How does a small helical protein grip a surface where greasy side chains lie among acids and bases? It has to cover the nonpolar patches while leaving the charged groups with either water or a suitable partner. That is the problem posed by this largely helical site on a bacterial Sigma-70 family RNA polymerase sigma factor.

The target sequence, which may be one domain of the protein, is: MREEIRRMFSEYQTREKELKILKFRITNFKGIEPDDVIKSMCLSGHEGEKVQTSGPSDRTASAALNYRRVADKLDDDLFDGLLEEYQKKKEEMDFFRFGISCLSGKLPEIITDMVIEGMEWQELSEKYEVSHSMIGKYRKKALEELETIYSIREHSDTAFMLS

The starting binder, a 65-residue miniprotein, is: DDRVDAMIRDLMRLKREYRDQEVSREIRKLIRLMLRESGADERTIERLEKMVERFVKRVRRRMGQ

Here is the predicted structure of the unmutated complex.
Amino acid sequence: MREEIRRMFSEYQTREKELKILKFRITNFKGIEPDDVIKSMCLSGHEGEKVQTSGPSDRTASAALNYRRVADKLDDDLFDGLLEEYQKKKEEMDFFRFGISCLSGKLPEIITDMVIEGMEWQELSEKYEVSHSMIGKYRKKALEELETIYSIREHSDTAFMLS
Amino acid sequence: DDRVDAMIRDLMRLKREYRDQEVSREIRKLIRLMLRESGADERTIERLEKMVERFVKRVRRRMGQ
């Protein structure tokens, strides 16, 4: 629990970028190209082998229908995976920001600047007119308060699962 | 945001319930649209909600419910 919160403090900017990338992949999702599937089937088959069939259009039509079913299933699975990961990461980022809003005193402002906006401690020290030592104390207090907030969520989830 | 997330969860539940490929393709299109418009104004969000509501009703009726 405390380690998860510490990771969010250090990784917030990276996680925000990952979330944007996931959203981009979902909104620009095009699926599997038909030609790529057909090429893979041909490459794994008998190169240079002559195929004698009574109806080449029948085999081409059958390959196209089989491709459609495979591509539809793969597209659905890939999309669902991207969306699930996006929603999971978004929920964790949203809860973290909610937790910051619940902090006491000036901590919501200070931690937003520190973690979300990525201000360096020198900038924070100048803005809030406090020492680097005080910045460290604010960060420590915020971690302690967030640990309580995360613990309340965890107990609520556990109680629901056990009831 | 929260409303868009709720609509997406509803659509995913519907998708898992029926497992129909045509319904799944339509649901994927709706989710893509909603994610593109997630920062839109209240009027746009209300339009999305009505579209989703009509879509869910149509699917449930068509799938023999």

All structures and outcomes here are computed predictions of the complex, and none is measured. Each design is compared with the template, meaning the best design so far, which at first is the starting binder.

Q: What happens with D5Y+L35Q, swaps in the binder's first and second helices?

A: Predicted binding is weaker, and the template stays. In the template, binder D5 forms a salt bridge with target K90, while L35 rests against target I26 and Y86 and makes a backbone hydrogen bond to target K23. Tyrosine removes the charge and glutamine puts a polar group on a greasy patch. Either could be costly, but the swaps come together and the variant has no reliable pose.

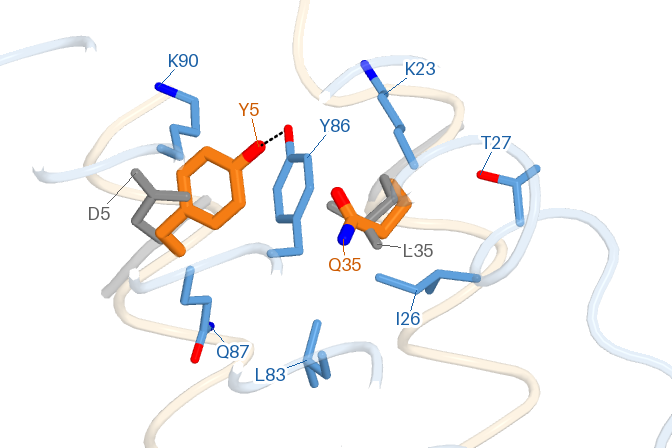
D5Y+L35Q is shown near target K23, I26, Y86 and K90, with old side chains gray, new ones orange and target residues blue. These views use one predicted model apiece and draw its polar contacts as dashes; a bond that most other predictions lack is treated as absent in the text.

Q: How does R28K+L35N, both in helix 2, fare?

A: Predicted affinity decreases sharply, so neither swap is kept. Binder R28 pairs with target D76 and lies against target F79. Lysine keeps that charge, whereas asparagine is a short, polar substitute for the leucine covering target I26 and Y86. Position 35 is the likelier culprit, though the model cannot place this variant with confidence.

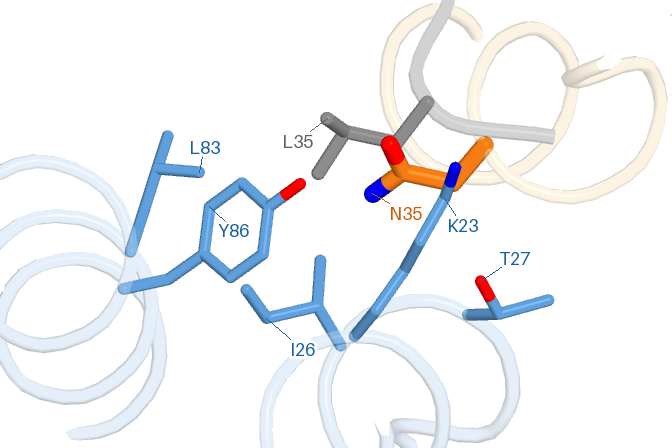
L35N is shown with target K23, I26, T27, L83 and Y86.

Q: What about R28K paired with a helix 1 swap, as R9S+R28K?

A: Predicted binding is about the same, and the template is unchanged. Binder K28 retains both the salt bridge to target D76 and the contact with target F79. At position 9, arginine only grazes target Q87 and E91, and serine grazes Q87. Since lysine appears to serve at 28, L35N probably caused most of the previous loss.

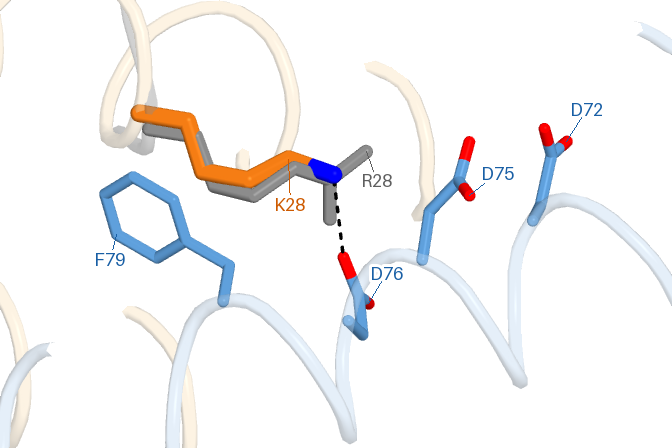
R28K is shown with target D72, D75, D76 and F79.

Q: What does K15H do in helix 1?

A: The modelled interface deteriorates badly, and the swap is dropped. Binder K15 bridges two target acids, D76 and D80. Histidine is shorter and mostly uncharged at neutral pH, so it probably cannot satisfy the pair. No trustworthy pose emerges to confirm this.

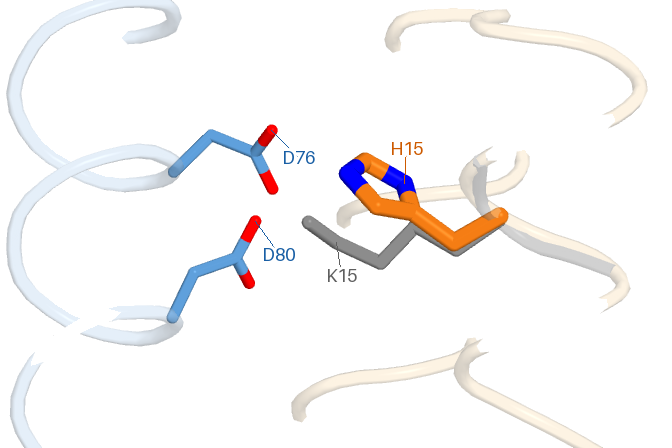
K15H is laid onto the earlier design's pose beside target D76 and D80.

Q: How does R25N in helix 2 compare?

A: It is predicted to bind more weakly and is set aside. Binder R25 forms a salt bridge with target D72, which asparagine cannot do. Asparagine is also a poor helix former, however, and with the pose uncertain, the loss cannot simply be assigned to the missing charge.

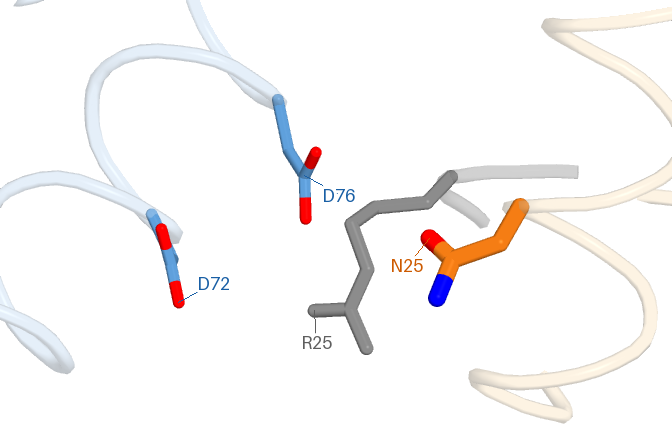
R25N is shown with target D72 and D76.

Q: What follows from S24D, one residue earlier?

A: Predicted affinity decreases, so serine stays. Binder S24 just brushes target D76. Aspartate would bring a negative charge next to that acid, making repulsion a plausible cause, although this variant also lacks a dependable pose.

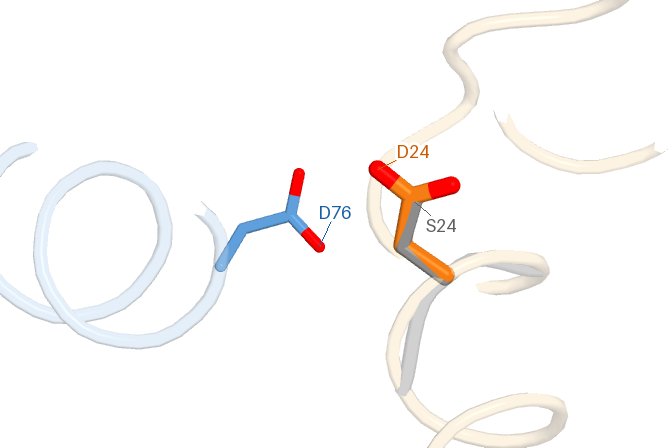
S24D is laid onto the earlier design's pose near target D76.

Q: What is the effect of M12Q+M63F, in helices 1 and 3?

A: The modelled interface improves, and this design becomes the template. Binder M12 lay against target D80 and L83. Q12 keeps the L83 contact and adds a hydrogen bond to target Q87, while binder R9 gains a salt bridge with target E91. Glutamine plausibly suits this border between greasy and polar surface. Position 63 has no steady target contact with either side chain, but it could affect the fold, so neither swap can take sole credit.

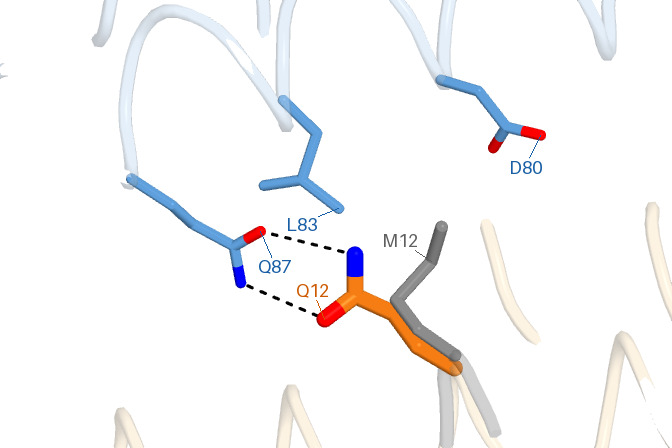
M12Q is shown with target D80, L83 and Q87.

Q: How does K15R perform on this template?

A: Predicted binding is weaker, and lysine is retained. Binder K15 reaches both target D76 and D80, whereas R15 pairs only with D80. Binder Q12 also shifts its hydrogen bond from target Q87 to D80. Together with the histidine result, this suggests that the position needs lysine's particular reach and compact charged tip.

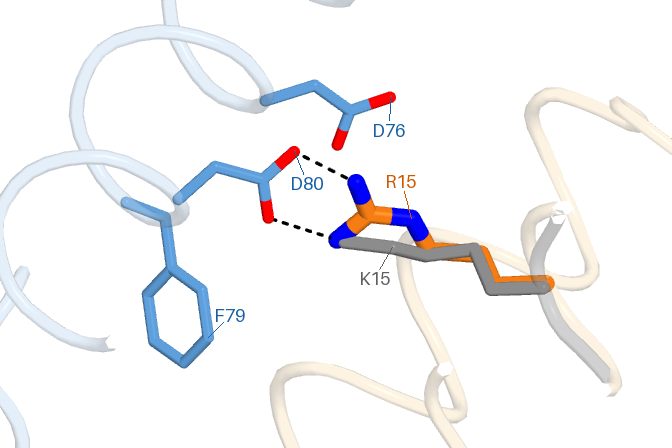
K15R is shown with target D76, F79 and D80.

Q: What comes of R9Y in helix 1?

A: The design is predicted to bind more weakly and is not kept. Binder Y9 leans on target Q87 and hydrogen-bonds to target E91, replacing arginine's salt bridge. Elsewhere, binder D5 gains packing against target K90 and binder R28 pairs with target D80, but binder K15 loses target D76. The new contacts apparently fail to repay the two lost charge pairs.

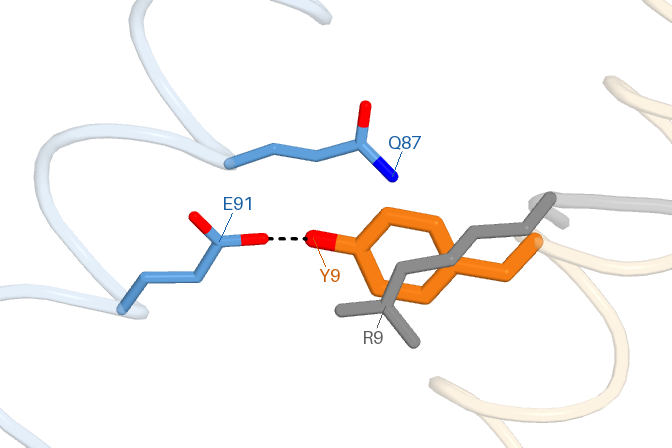
R9Y is shown with target Q87 and E91.

Q: What does S24E do in helix 2?

A: The modelled interface deteriorates, leaving the template as it is. Binder E24 makes no steady target contact, where serine lightly touched target D76. Again binder R28 picks up target D80 while binder K15 loses D76. Both acids tried at 24 do harm, which suggests that extra negative charge disturbs the pairing around D76.

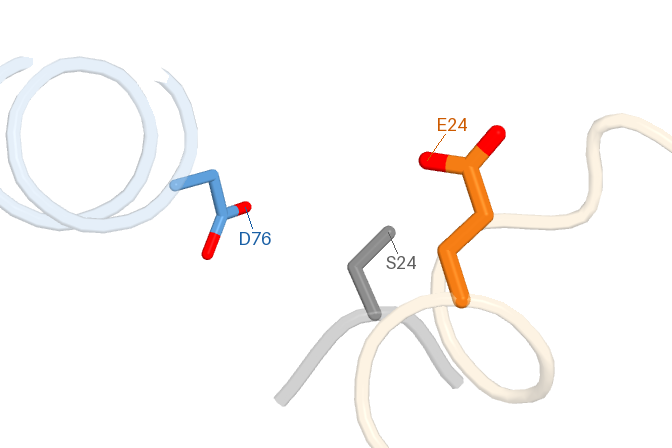
S24E is shown near target D76.

Q: What about R19P, in the loop between helices 1 and 2?

A: Predicted affinity increases, and P19 joins the template. Neither the arginine nor the proline holds a steady contact with the target, so the contacts do not explain the gain. Proline restricts the backbone and may help set the angle between the two binding helices, but that is conjecture.

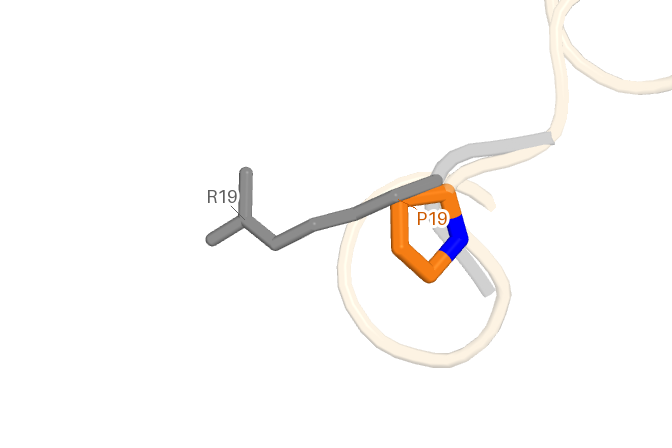
R19P is shown with no target residue close enough to be drawn.

Q: How does R32Q in helix 2 fare?

A: It is predicted to bind more tightly and is carried forward. Binder R32 lay against target T27 and F79 and hydrogen-bonded to the T27 backbone. Q32 keeps both packing contacts and bonds instead to the backbone of target I26 and F29. An amide can both donate and accept hydrogen bonds, and it likely fits this stretch of main chain without the cost of partly burying a charge.

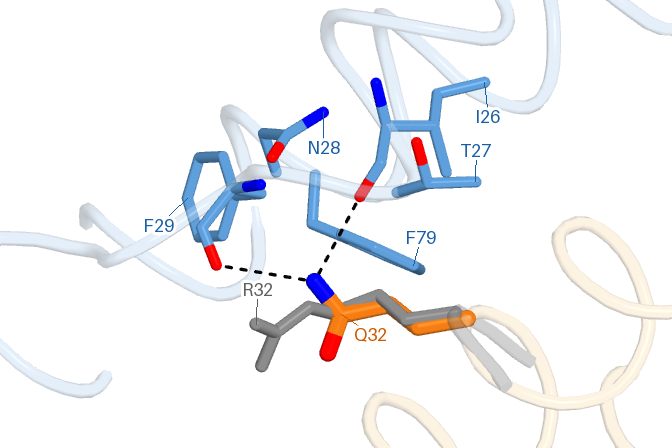
R32Q is shown with target I26, T27, N28, F29 and F79.

Q: What happens with Q21A, early in helix 2?

A: Predicted binding is essentially unchanged, and the template stands. Binder Q21 now only skims target R69, D72 and K73, and alanine skims D72 alone. These glancing contacts seem to contribute little.

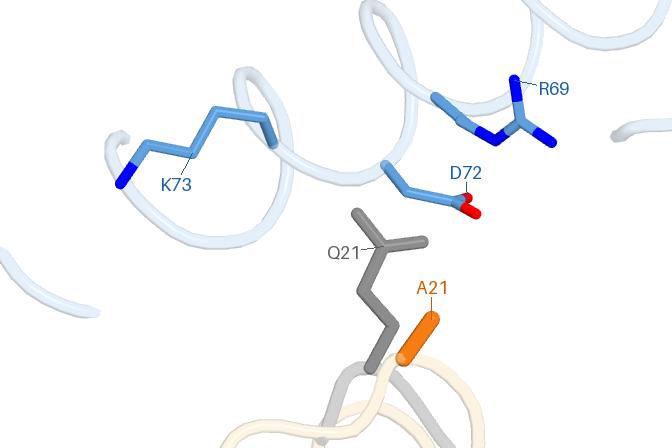
Q21A is shown with target R69, D72 and K73.

Q: And Q21H at the same position?

A: Predicted affinity holds level, so glutamine stays. Binder H21 settles against target D72 more fully than glutamine does, with no evident benefit. Three quite different side chains perform alike here, as expected at the rim of an interface.

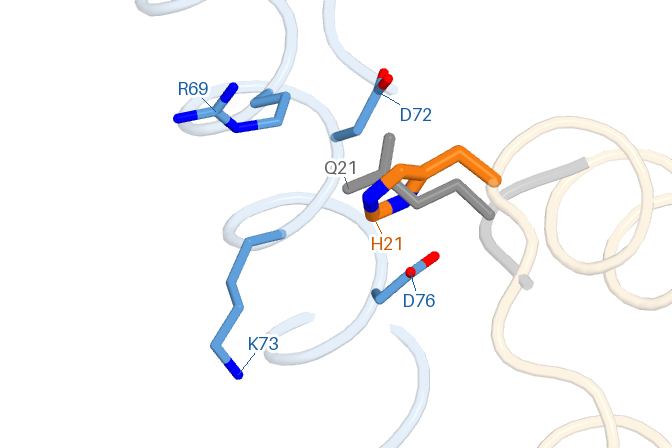
Q21H is shown with target R69, D72, K73 and D76.

Q: What does I8E do in helix 1?

A: Predicted binding is much weaker, and the swap is discarded. Binder I8 packs against target L83. E8 gives up that contact and hydrogen-bonds to target Q87, while binder Q12 loses its own bond to Q87. The design thus trades one hydrogen bond for another and puts a charge where a nonpolar contact was, which probably explains the large loss.

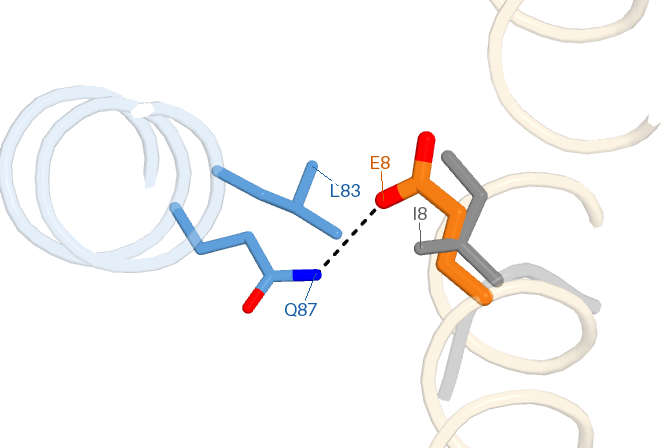
I8E is shown with target L83 and Q87.

Q: How does R25L in helix 2 compare?

A: The modelled interface is about as good as before, and the template is kept. Binder L25 has no steady target contact, so the salt bridge to target D72 disappears at little cost. The earlier loss with asparagine may therefore reflect its weak helix preference, which leucine does not share, though the templates also differ.

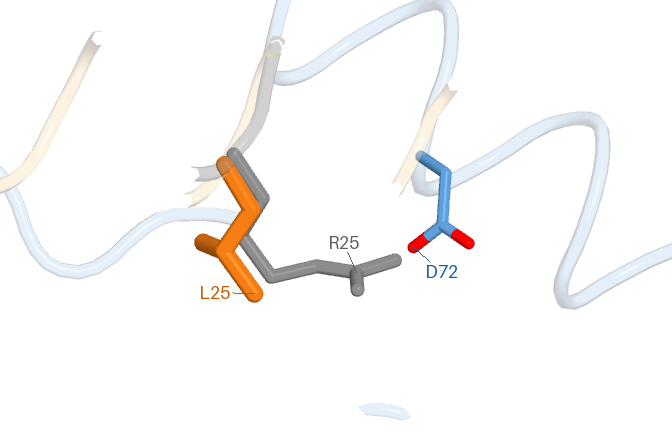
R25L is shown near target D72.

Q: What is the effect of R36M, late in helix 2?

A: Predicted affinity barely moves, and arginine remains. Binder M36 still lies against target T27 but lacks arginine's hydrogen bond to its backbone, while binder Q21 gains contact with target D72. A long side chain covering T27 seems sufficient.

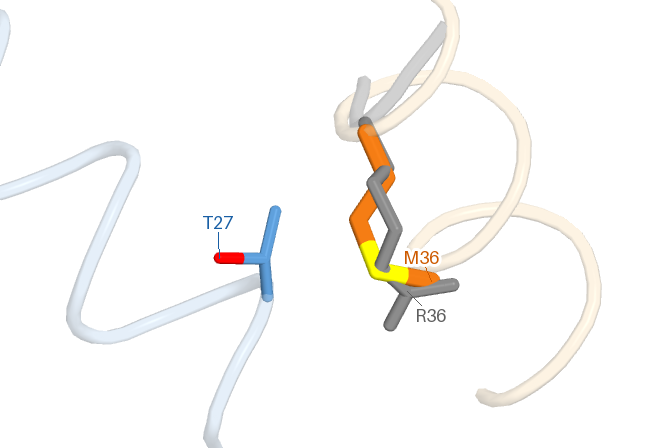
R36M is shown with target T27.

Q: What follows from I8W+R28W, one swap in each binding helix?

A: The design is predicted to bind far more weakly and is dropped. In the template, binder I8 meets target L83, and binder R28 lies on target F29 and F79 while pairing with target D76. Two bulky rings may crowd the interface, and W28 cannot form the salt bridge. With no credible pose and both swaps made at once, the blame cannot be divided.

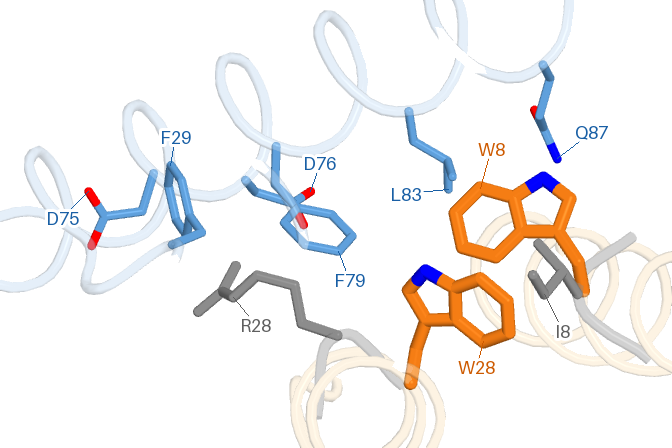
I8W+R28W is laid onto the earlier design's pose with target F29, D76, F79, L83 and Q87.

Q: How does D5E+L33Q, in helices 1 and 2, fare?

A: Predicted binding stays about level, so the template is retained. Binder E5 keeps the salt bridge to target K90 and adds packing against it, but still sits near the like charge of target D94. Position 33 has no steady target contact as either leucine or glutamine. Preserving the charge at 5 appears to preserve its role.

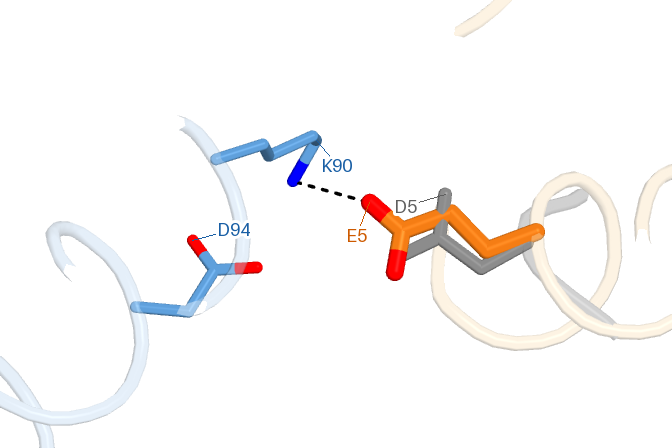
D5E is shown with target K90 and D94.

The best design overall carries M12Q+R19P+R32Q+M63F. Its modelled interface is confident, and its predicted binding is much stronger than that of the starting binder.

Its sequence is: DDRVDAMIRDLQRLKREYPDQEVSREIRKLIQLMLRESGADERTIERLEKMVERFVKRVRRRFGQ

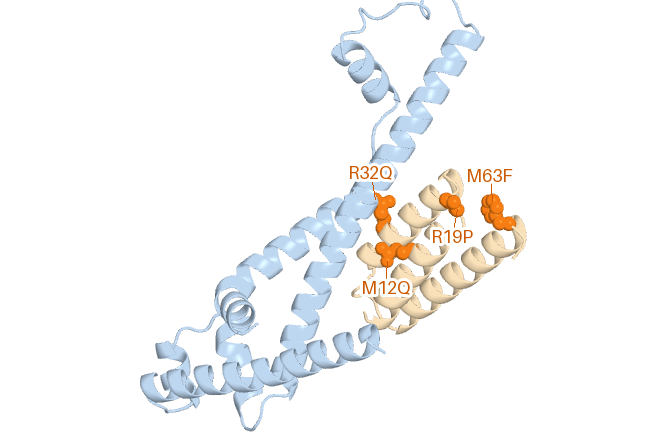
The final complex is shown with the target pale blue, the binder pale orange and the side chains that differ from the start as orange spheres.

For this target, the predictions favor a nonpolar core of moderately sized side chains: binder I8 on target L83, L35 on target I26 and Y86, and the untested I31 on target F79 and L83. Beside that core they favor neutral amides, with Q32 meeting the target backbone at I26 and F29, and Q12 reaching target Q87, although Q12 arrived together with F63. The target's acidic D76 and D80 are best served by lysine at binder position 15, supported by arginine or lysine at 28. Either acid at binder position 5 can pair with target K90, and proline is favored in the loop at 19.

Binder positions 21 and 36 accept the alternatives tried, and 25 accepts leucine but apparently not asparagine. The predictions argue against an acid at 8 or 24, histidine or arginine at 15, tyrosine at 9, tryptophans at 8 and 28 together and, most likely, polar side chains at 35.